Engineer: The target is the histidine kinase domain of the Pseudomonas aeruginosa sensor protein PfeS: TLSHELRTPLARLRIAHDSELPPEQLRQRLDREIGDMQRLLEDTLDLAWMDTERPQLPTEPVLALSVWEALRDDACFESGWDPARLPCRLGVDCRVEVHLDSLAQAMENLLRNAIRHSPEDGTVSLDGEREGDFWHLRLQDQGPGVAEDQLERIFLPYQRLDDSAGEGFGLGLAIARRAIELQGGRLWASNGKPGLCLHLWLPAAA

The starting design is a 65-residue minibinder: LPGLERRRRRRLRRRISVKVRQAATDADIRAAARRIYDQNRELGVDEEEFFREAERIAREARRRR

The two are predicted to dock like this:
Amino acid sequence: TLSHELRTPLARLRIAHDSELPPEQLRQRLDREIGDMQRLLEDTLDLAWMDTERPQLPTEPVLALSVWEALRDDACFESGWDPARLPCRLGVDCRVEVHLDSLAQAMENLLRNAIRHSPEDGTVSLDGEREGDFWHLRLQDQGPGVAEDQLERIFLPYQRLDDSAGEGFGLGLAIARRAIELQGGRLWASNGKPGLCLHLWLPAAA
Amino acid sequence: LPGLERRRRRRLRRRISVKVRQAATDADIRAAARRIYDQNRELGVDEEEFFREAERIAREARRRR
């Protein structure tokens, strides 16, 4: 599948090579395709590492709201969204025991997916509740959702239900699920009314 | 590869942002930044550049809260 997915950026490089684009446009086009291939390789290696090494990553108490706020700021800068479109109902009591980089990577991938599929005036919201020794977080978008028989498939590597450009190679949700699982959590999806709901089940901090 | 270094720097910047938002005081922010820098010396990030970025993130976080 890696070799299959490499064919697309290679084909785009051949088209760019054969084109009569101005030098600056050609340079930008080549930089984009090389970057896409680098991301594909990095993401593929990340997944393989998590699957084969099953690393025991050190955890620490992390305030989920702080992670969300940092990610929201970055996402709004990248997407042009007003922060009001990314409401959060987590309190300062939502402390999880996680490896910070892994949680942030997972949540970033979930947020990008939600923003990408959101309508022009939609919101992406985060809420959560304590459930015993875990926190159950819900990231809800207002997009089209997914077919019920696809809810598990969206977490498989190289799965793309939408062919929009700029979204890597369908590895984001797979990486997110693996990163959450390495921390003793769970990640799954359900349909809202409307949109897709991404559920995180994370160990609570003391 | 330049892409790998850029990705690692982004992770570092994100870690700083989270710790800054959790911190109560400027002293706590500086301490968190120092720990993160020390734990990631192998990345070869310029020390002055790193702490300027940490201060920039802290100023931005304070304006929003």
């Amino acid at each position: 599948t890696l070799s299959h997915e490499l064919r697309t950026p290679l084909a785009r490089l051949r088209i760019a090579h054969d084109s009569e684009l101005p030098p600056e446009q050609l340079r930008q086009r080549l930089d984009r395709e090389i970057g896409d291939m680098q991301r594909l390789l990095e993401d593929t290696l990340d997944l393989a590492w998590m699957d084969t090494e099953r690393p025991q990553l050190p955890t620490e108490p992390v305030l989920a709201l702080s992670v969300w706020e940092a990610l929201r700021d970055d996402a709004c800068f990248e997407s042009g969204w007003d922060p009001a479109r990314l409401p959060c109902r987590l309190g300062v009591d939502c402390r999880v025991e996680v490896h910070l980089d892994s949680l942030a990577q997972a949540m970033e991938n979930l947020l990008r997916n939600a923003i990408r599929h959101s309508p022009e005036d939609g919101t992406v919201s985060l809420d959560g509740e304590r459930e015993g020794d875990f926190w159950h977080l819900r990231l809800q978008d207002q997009g089209p959702g997914v077919a019920e028989d696809q809810l598990e498939r969206i977490f498989l590597p190289y799965q793309r239900l939408d062919d929009s450009a700029g979204e890597g190679f369908g590895l984001g949700l797979a990486i997110a699920r693996r990163a959450i699982e390495l921390q003793g959590g769970r990640l799954w999806a359900s349909n809202g009314k409307p949109g897709l709901c991404l559920h995180l089940w994370l160990p609570a901090a003391a | 590869l330049p892409g790998l270094e850029r990705r690692r720097r982004r992770r570092l910047r994100r870690r700083i942002s989270v710790k800054v938002r959790q911190a109560a005081t400027d002293a706590d922010i500086r301490a968190a930044a120092r720990r993160i820098y020390d734990q990631n010396r192998e990345l070869g990030v310029d020390e002055e550049e790193f702490f300027r970025e940490a201060e920039r993130i802290a100023r931005e976080a304070r304006r929003r809260r």

Where does it sit?

Analyst: Its first helix lies across a mostly helical site, where acidic target residues surround a hydrophobic patch formed by Val67, Ala70, Leu71, Leu100 and Ala104. Every structure and binding outcome here is computed, with no experiment behind it.

Engineer: Would a binder with tyrosine in place of Gly3, asparagine in place of Arg14 and alanine in place of Ser17 be preferred over this baseline?

Analyst: No, the baseline is predicted to bind better. Arg14 rests against target Leu71 and Ala104 and pairs with Glu108, while Gly3 and Ser17 only graze the target. Asparagine lacks arginine's reach and charge, but the mutant has no reliable pose, and the swaps cannot be judged separately.

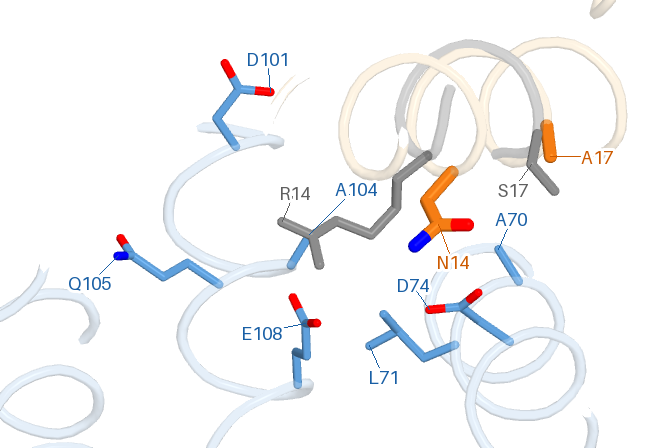
Asparagine in place of Arg14 and alanine in place of Ser17 near target Ala70, Leu71 and Glu108, with old side chains gray, new ones orange and target residues blue. Dashes in these pictures mark polar contacts in a single prediction; some don't hold up in repeat predictions, and the text doesn't count them.

Engineer: Is binding lower or higher with phenylalanine in place of Arg14, isoleucine in place of Lys19 and glutamate in place of Gln39?

Analyst: Lower, by prediction. Gln39, on helix 2, has no lasting target contact, but the other swaps remove charges that pair with target Glu108 and Glu60. That may explain why no clear placement emerges.

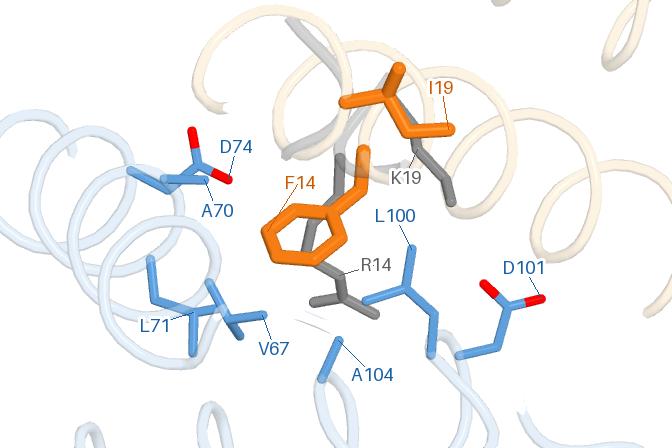
Phenylalanine in place of Arg14 and isoleucine in place of Lys19, near target Val67, Leu71 and Leu100.

Engineer: Is a mutant with arginine in place of Gln22 and glutamine in place of Arg65 a stronger binder?

Analyst: No, it is predicted to be far weaker. Gln22 hydrogen-bonds to the backbone of target Leu63, whereas Arg65 has no steady partner. Arginine may fit poorly against that strand, though the uncertain pose leaves this an inference.

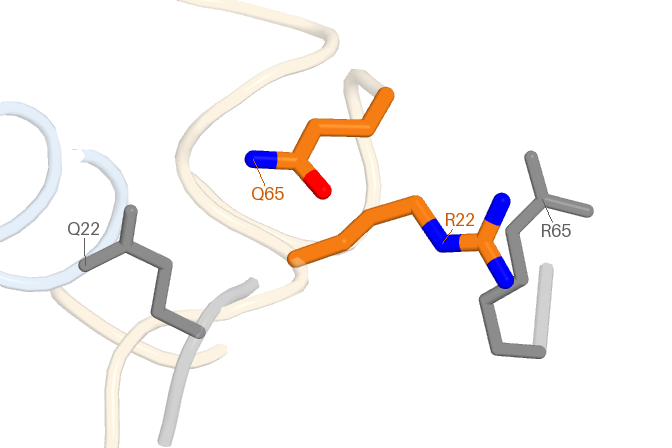
Arginine in place of Gln22 and glutamine in place of Arg65, with the old binder laid onto the new pose.

Engineer: Does binding rise with lysine in place of Gly3, lysine in place of Arg21 and serine in place of Gln22?

Analyst: No, predicted binding falls sharply, leaving no dependable pose. Arg21 lies along target Ser66, Glu69 and Ala70 and pairs with Asp73. Lysine keeps the charge without the broad guanidinium group, and serine may be too short to reach the target's Leu63 backbone.

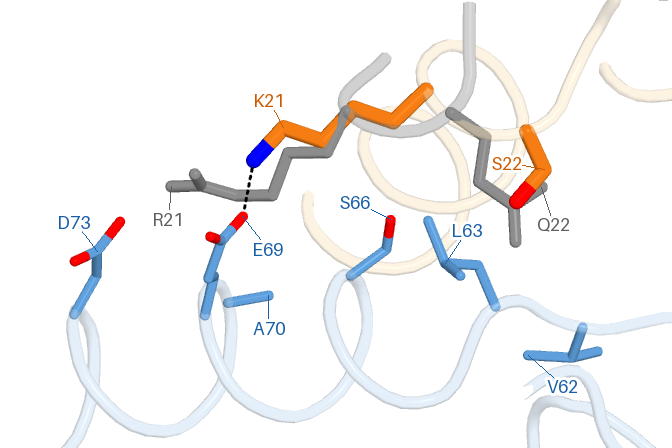
Lysine in place of Arg21 and serine in place of Gln22, near target Leu63, Ser66 and Asp73.

Engineer: Would isoleucine in place of Lys19, alone, help or hurt?

Analyst: It is predicted to hurt. Isoleucine cannot replace the salt bridge to target Glu60, and the binder's placement becomes uncertain. This suggests the charge matters, and that its loss could have contributed to the earlier Ile19 mutant's decline.

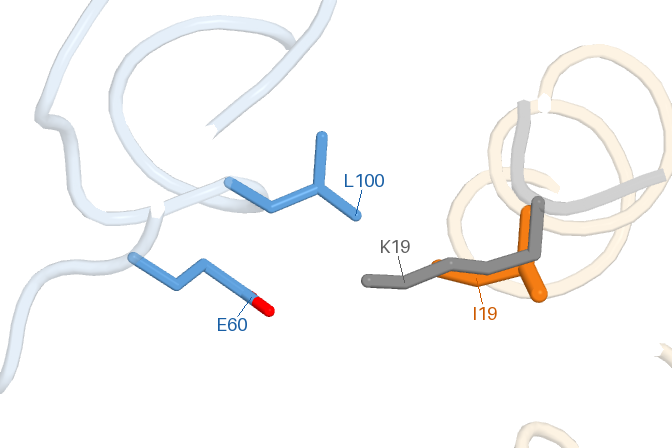
Isoleucine in place of Lys19, near target Glu60 and Leu100.

Engineer: Would a mutant with lysine in place of Arg7, glutamate in place of Gln22 and alanine in place of the binder's Glu60 be preferred?

Analyst: Yes, it is predicted to bind better and becomes the baseline. Arg7 pairs with target Glu42, Asp43 and Asp46, while Lys7 keeps only Asp46. Glu22, shaped much like glutamine, still accepts the backbone hydrogen bond from target Leu63. Binder position 60 stays off the interface, and binder Arg15 gains a salt bridge to target Glu60. No single swap can take the credit.

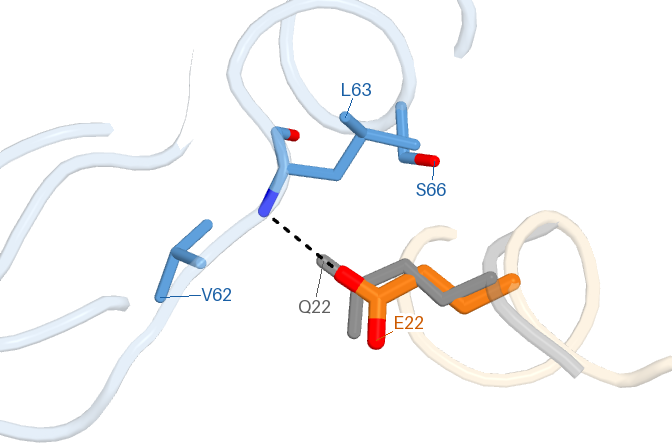
Glutamate in place of Gln22, near target Val62, Leu63 and Ser66.

Engineer: Is binding lower or higher with tyrosine in place of Arg14, isoleucine in place of Glu22 and asparagine in place of Arg64?

Analyst: Far lower in the prediction, with no settled pose. The new side chains cannot reproduce Arg14's salt bridges to target Asp74 and Glu108, Glu22's hydrogen bond to Leu63, or Arg64's pairing with Asp73. Those losses probably add up.

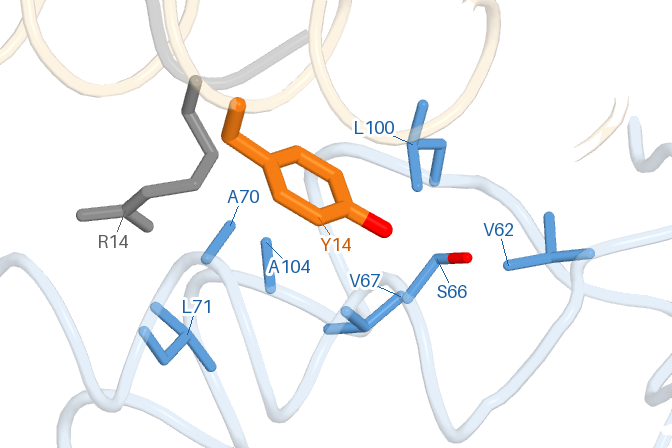
Tyrosine in place of Arg14, near target Val67, Leu71 and Ala104.

Engineer: Do arginines in place of Lys7, Ser17 and Glu22 make a stronger binder?

Analyst: No, a far weaker one is expected. Arg7 merely restores the starting residue, but Arg17 adds bulk where serine brushes target Ala70, and Arg22's side chain cannot accept the hydrogen bond from target Leu63. Both Arg22 mutants lack a convincing pose, though neither isolates that swap.

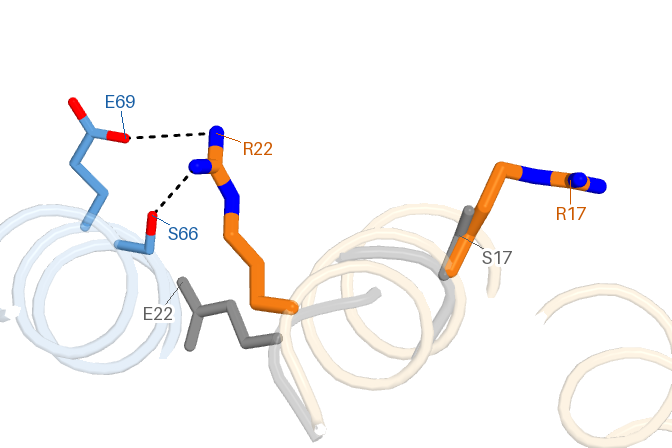
Arginines in place of Glu22 and Ser17 near target Ser66 and Glu69, with the old binder laid onto the new pose.

Engineer: Does binding rise with alanine in place of Arg21 and histidine in place of Arg64?

Analyst: No, computed binding falls steeply. These arginines converge on target Asp73 from helices 1 and 3. Alanine is short and histidine mostly neutral, so the mutant plausibly loses that anchor, and its position is unresolved.

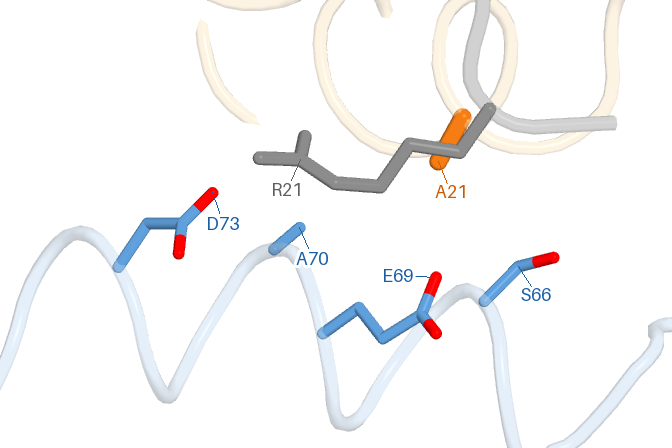
Alanine in place of Arg21, near target Glu69, Ala70 and Asp73.

Engineer: Would phenylalanine in place of Arg8 and alanine in place of Val18 help or hurt?

Analyst: They are predicted to hurt badly, and no trustworthy pose remains. Arg8 has no regular partner, while Val18 nestles against target Ser66, Val67 and Leu100. Alanine probably underfills that spot, although the Arg8 swap may contribute.

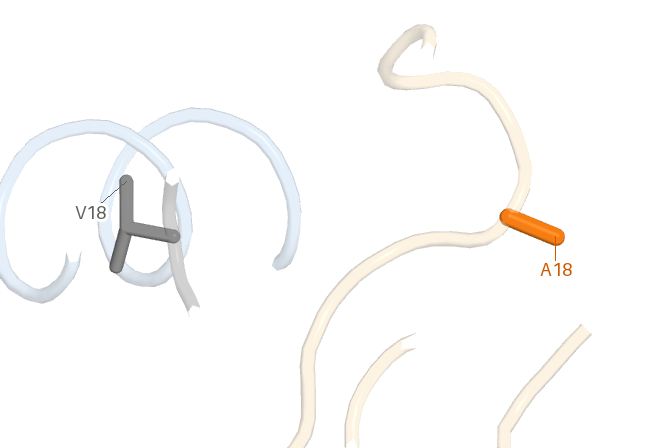
Alanine in place of Val18, with the old binder laid onto the new pose.

Engineer: Is a mutant with only glutamate in place of Gln39 a stronger binder?

Analyst: Yes, it is predicted to be stronger, and the swap carries forward. Neither side chain steadily touches the target, so contacts do not explain the gain. Its earlier appearance in a losing mutant shows how a combination can hide a useful swap.

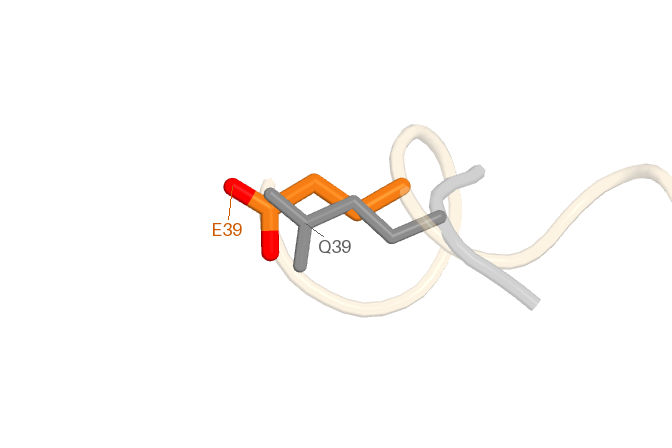
Glutamate in place of Gln39 on the binder.

Engineer: Is binding lower or higher with glutamine in place of Arg11 and valine in place of Ile29?

Analyst: Higher, as modelled, and both join the baseline. Position 11 trades a salt bridge with target Asp46 for packing against target Asp101. Position 29 stays off the interface, and binder Arg64 loses its packing against Asp73 but keeps the salt bridge. Glutamine might ease repulsion along the arginine-rich helix, but either swap could be responsible.

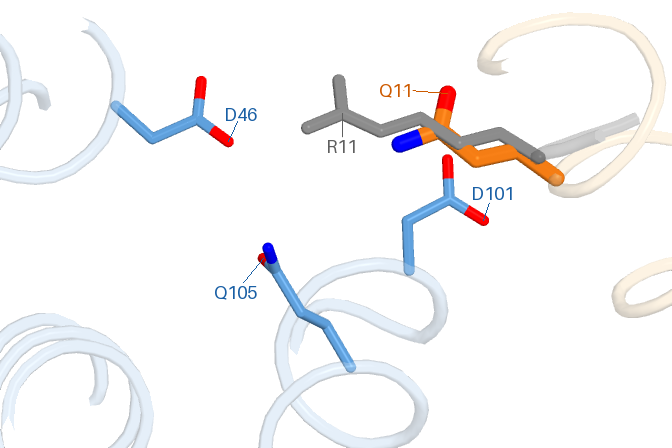
Glutamine in place of Arg11, near target Asp46, Asp101 and Gln105.

Engineer: Does phenylalanine in place of Arg14, by itself, make a stronger binder?

Analyst: No, it is predicted to be slightly weaker. The ring keeps contact with target Leu71 and Ala104 and adds Val67 and Ala70. However, the salt bridges to target Asp74 and Glu108 disappear, as does binder Arg64's to Asp73. The added packing, including binder Pro2 against target Leu45, seems nearly to compensate.

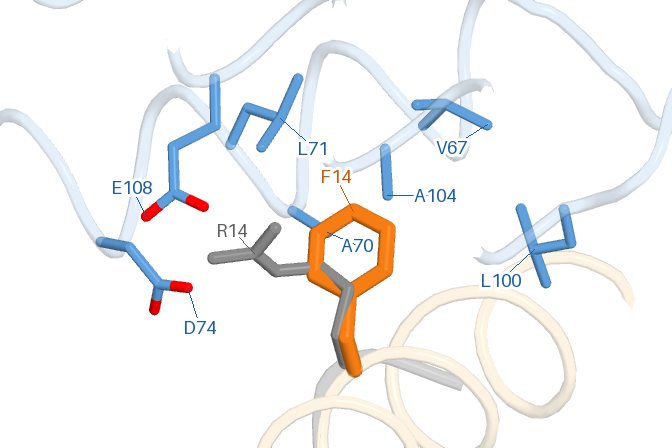
Phenylalanine in place of Arg14, near target Val67, Ala70, Leu71 and Ala104.

Engineer: Does binding rise with leucine in place of Glu55?

Analyst: No, predicted binding stays about flat, so the baseline keeps Glu55. Neither residue engages the target from this position on helix 3. Elsewhere, binder Arg6 gains a hydrogen bond to target Gln38 and binder Arg13 a salt bridge to target Asp74, without evident benefit.

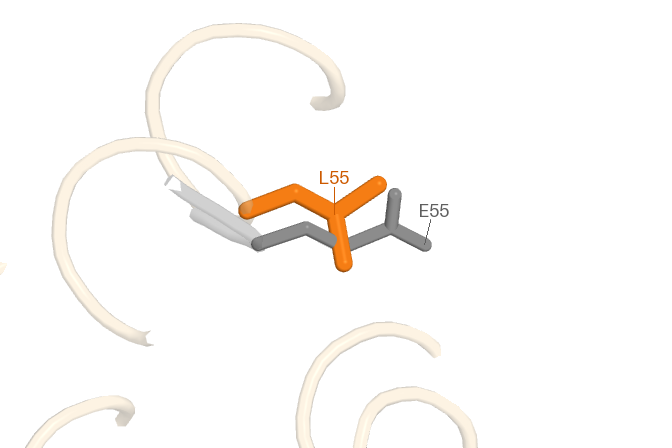
Leucine in place of Glu55 on the binder.

Engineer: Would arginine in place of Leu4, tyrosine in place of Ser17 and methionine in place of Val18 help or hurt?

Analyst: They are expected to hurt greatly. Leu4 and Ser17 only skim target Glu42 and Ala70, respectively, while Val18 sits on the hydrophobic patch. Larger side chains may crowd the helix off the surface, but without a credible pose that is conjecture.

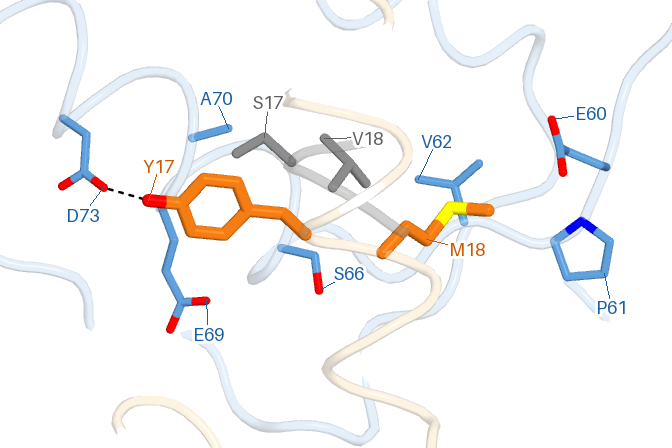
Methionine in place of Val18 and tyrosine in place of Ser17, near target Val62, Ser66 and Ala70.

Engineer: Which design comes out best?

Analyst: The one carrying Lys7, Gln11, Glu22, Val29, Glu39 and Ala60. It is predicted to bind far better than the start, with moderate confidence in its interface. Its sequence is: LPGLERKRRRQLRRRISVKVREAATDADVRAAARRIYDENRELGVDEEEFFREAERIARAARRRR

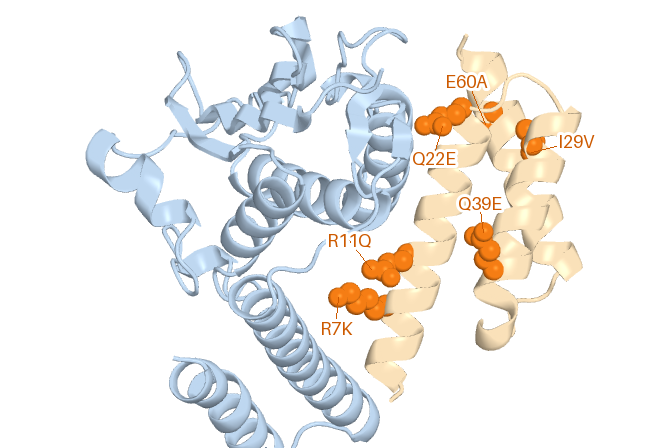
The final complex, with the target pale blue, the binder pale orange and side chains that differ from the start as orange spheres.

Engineer: What does this target want from a binder?

Analyst: The predictions favor a helix with compact hydrophobic packing flanked by long, positive side chains. Valine suits binder position 18, against target Val67 and Leu100. Arginines at 14 and 21 combine packing with salt bridges, the former to target Asp74 and Glu108, the latter to Asp73 alongside binder Arg64. Lys19 pairs with target Glu60, and position 22 favors an acceptor, glutamate or glutamine, for the target's Leu63 backbone. Binder Arg6, Lys7, Arg10 and Arg15 meet target Glu42, Asp46, Glu108 and Asp101, respectively, while position 11 can be neutral.

The predictions disfavor trading charge for a hydrophobic side chain at 19 and, mildly, at 14. They also argue against bulk at 17, resizing Val18, and giving up Arg21 or the acceptor at 22, though those cautions rest on combined swaps.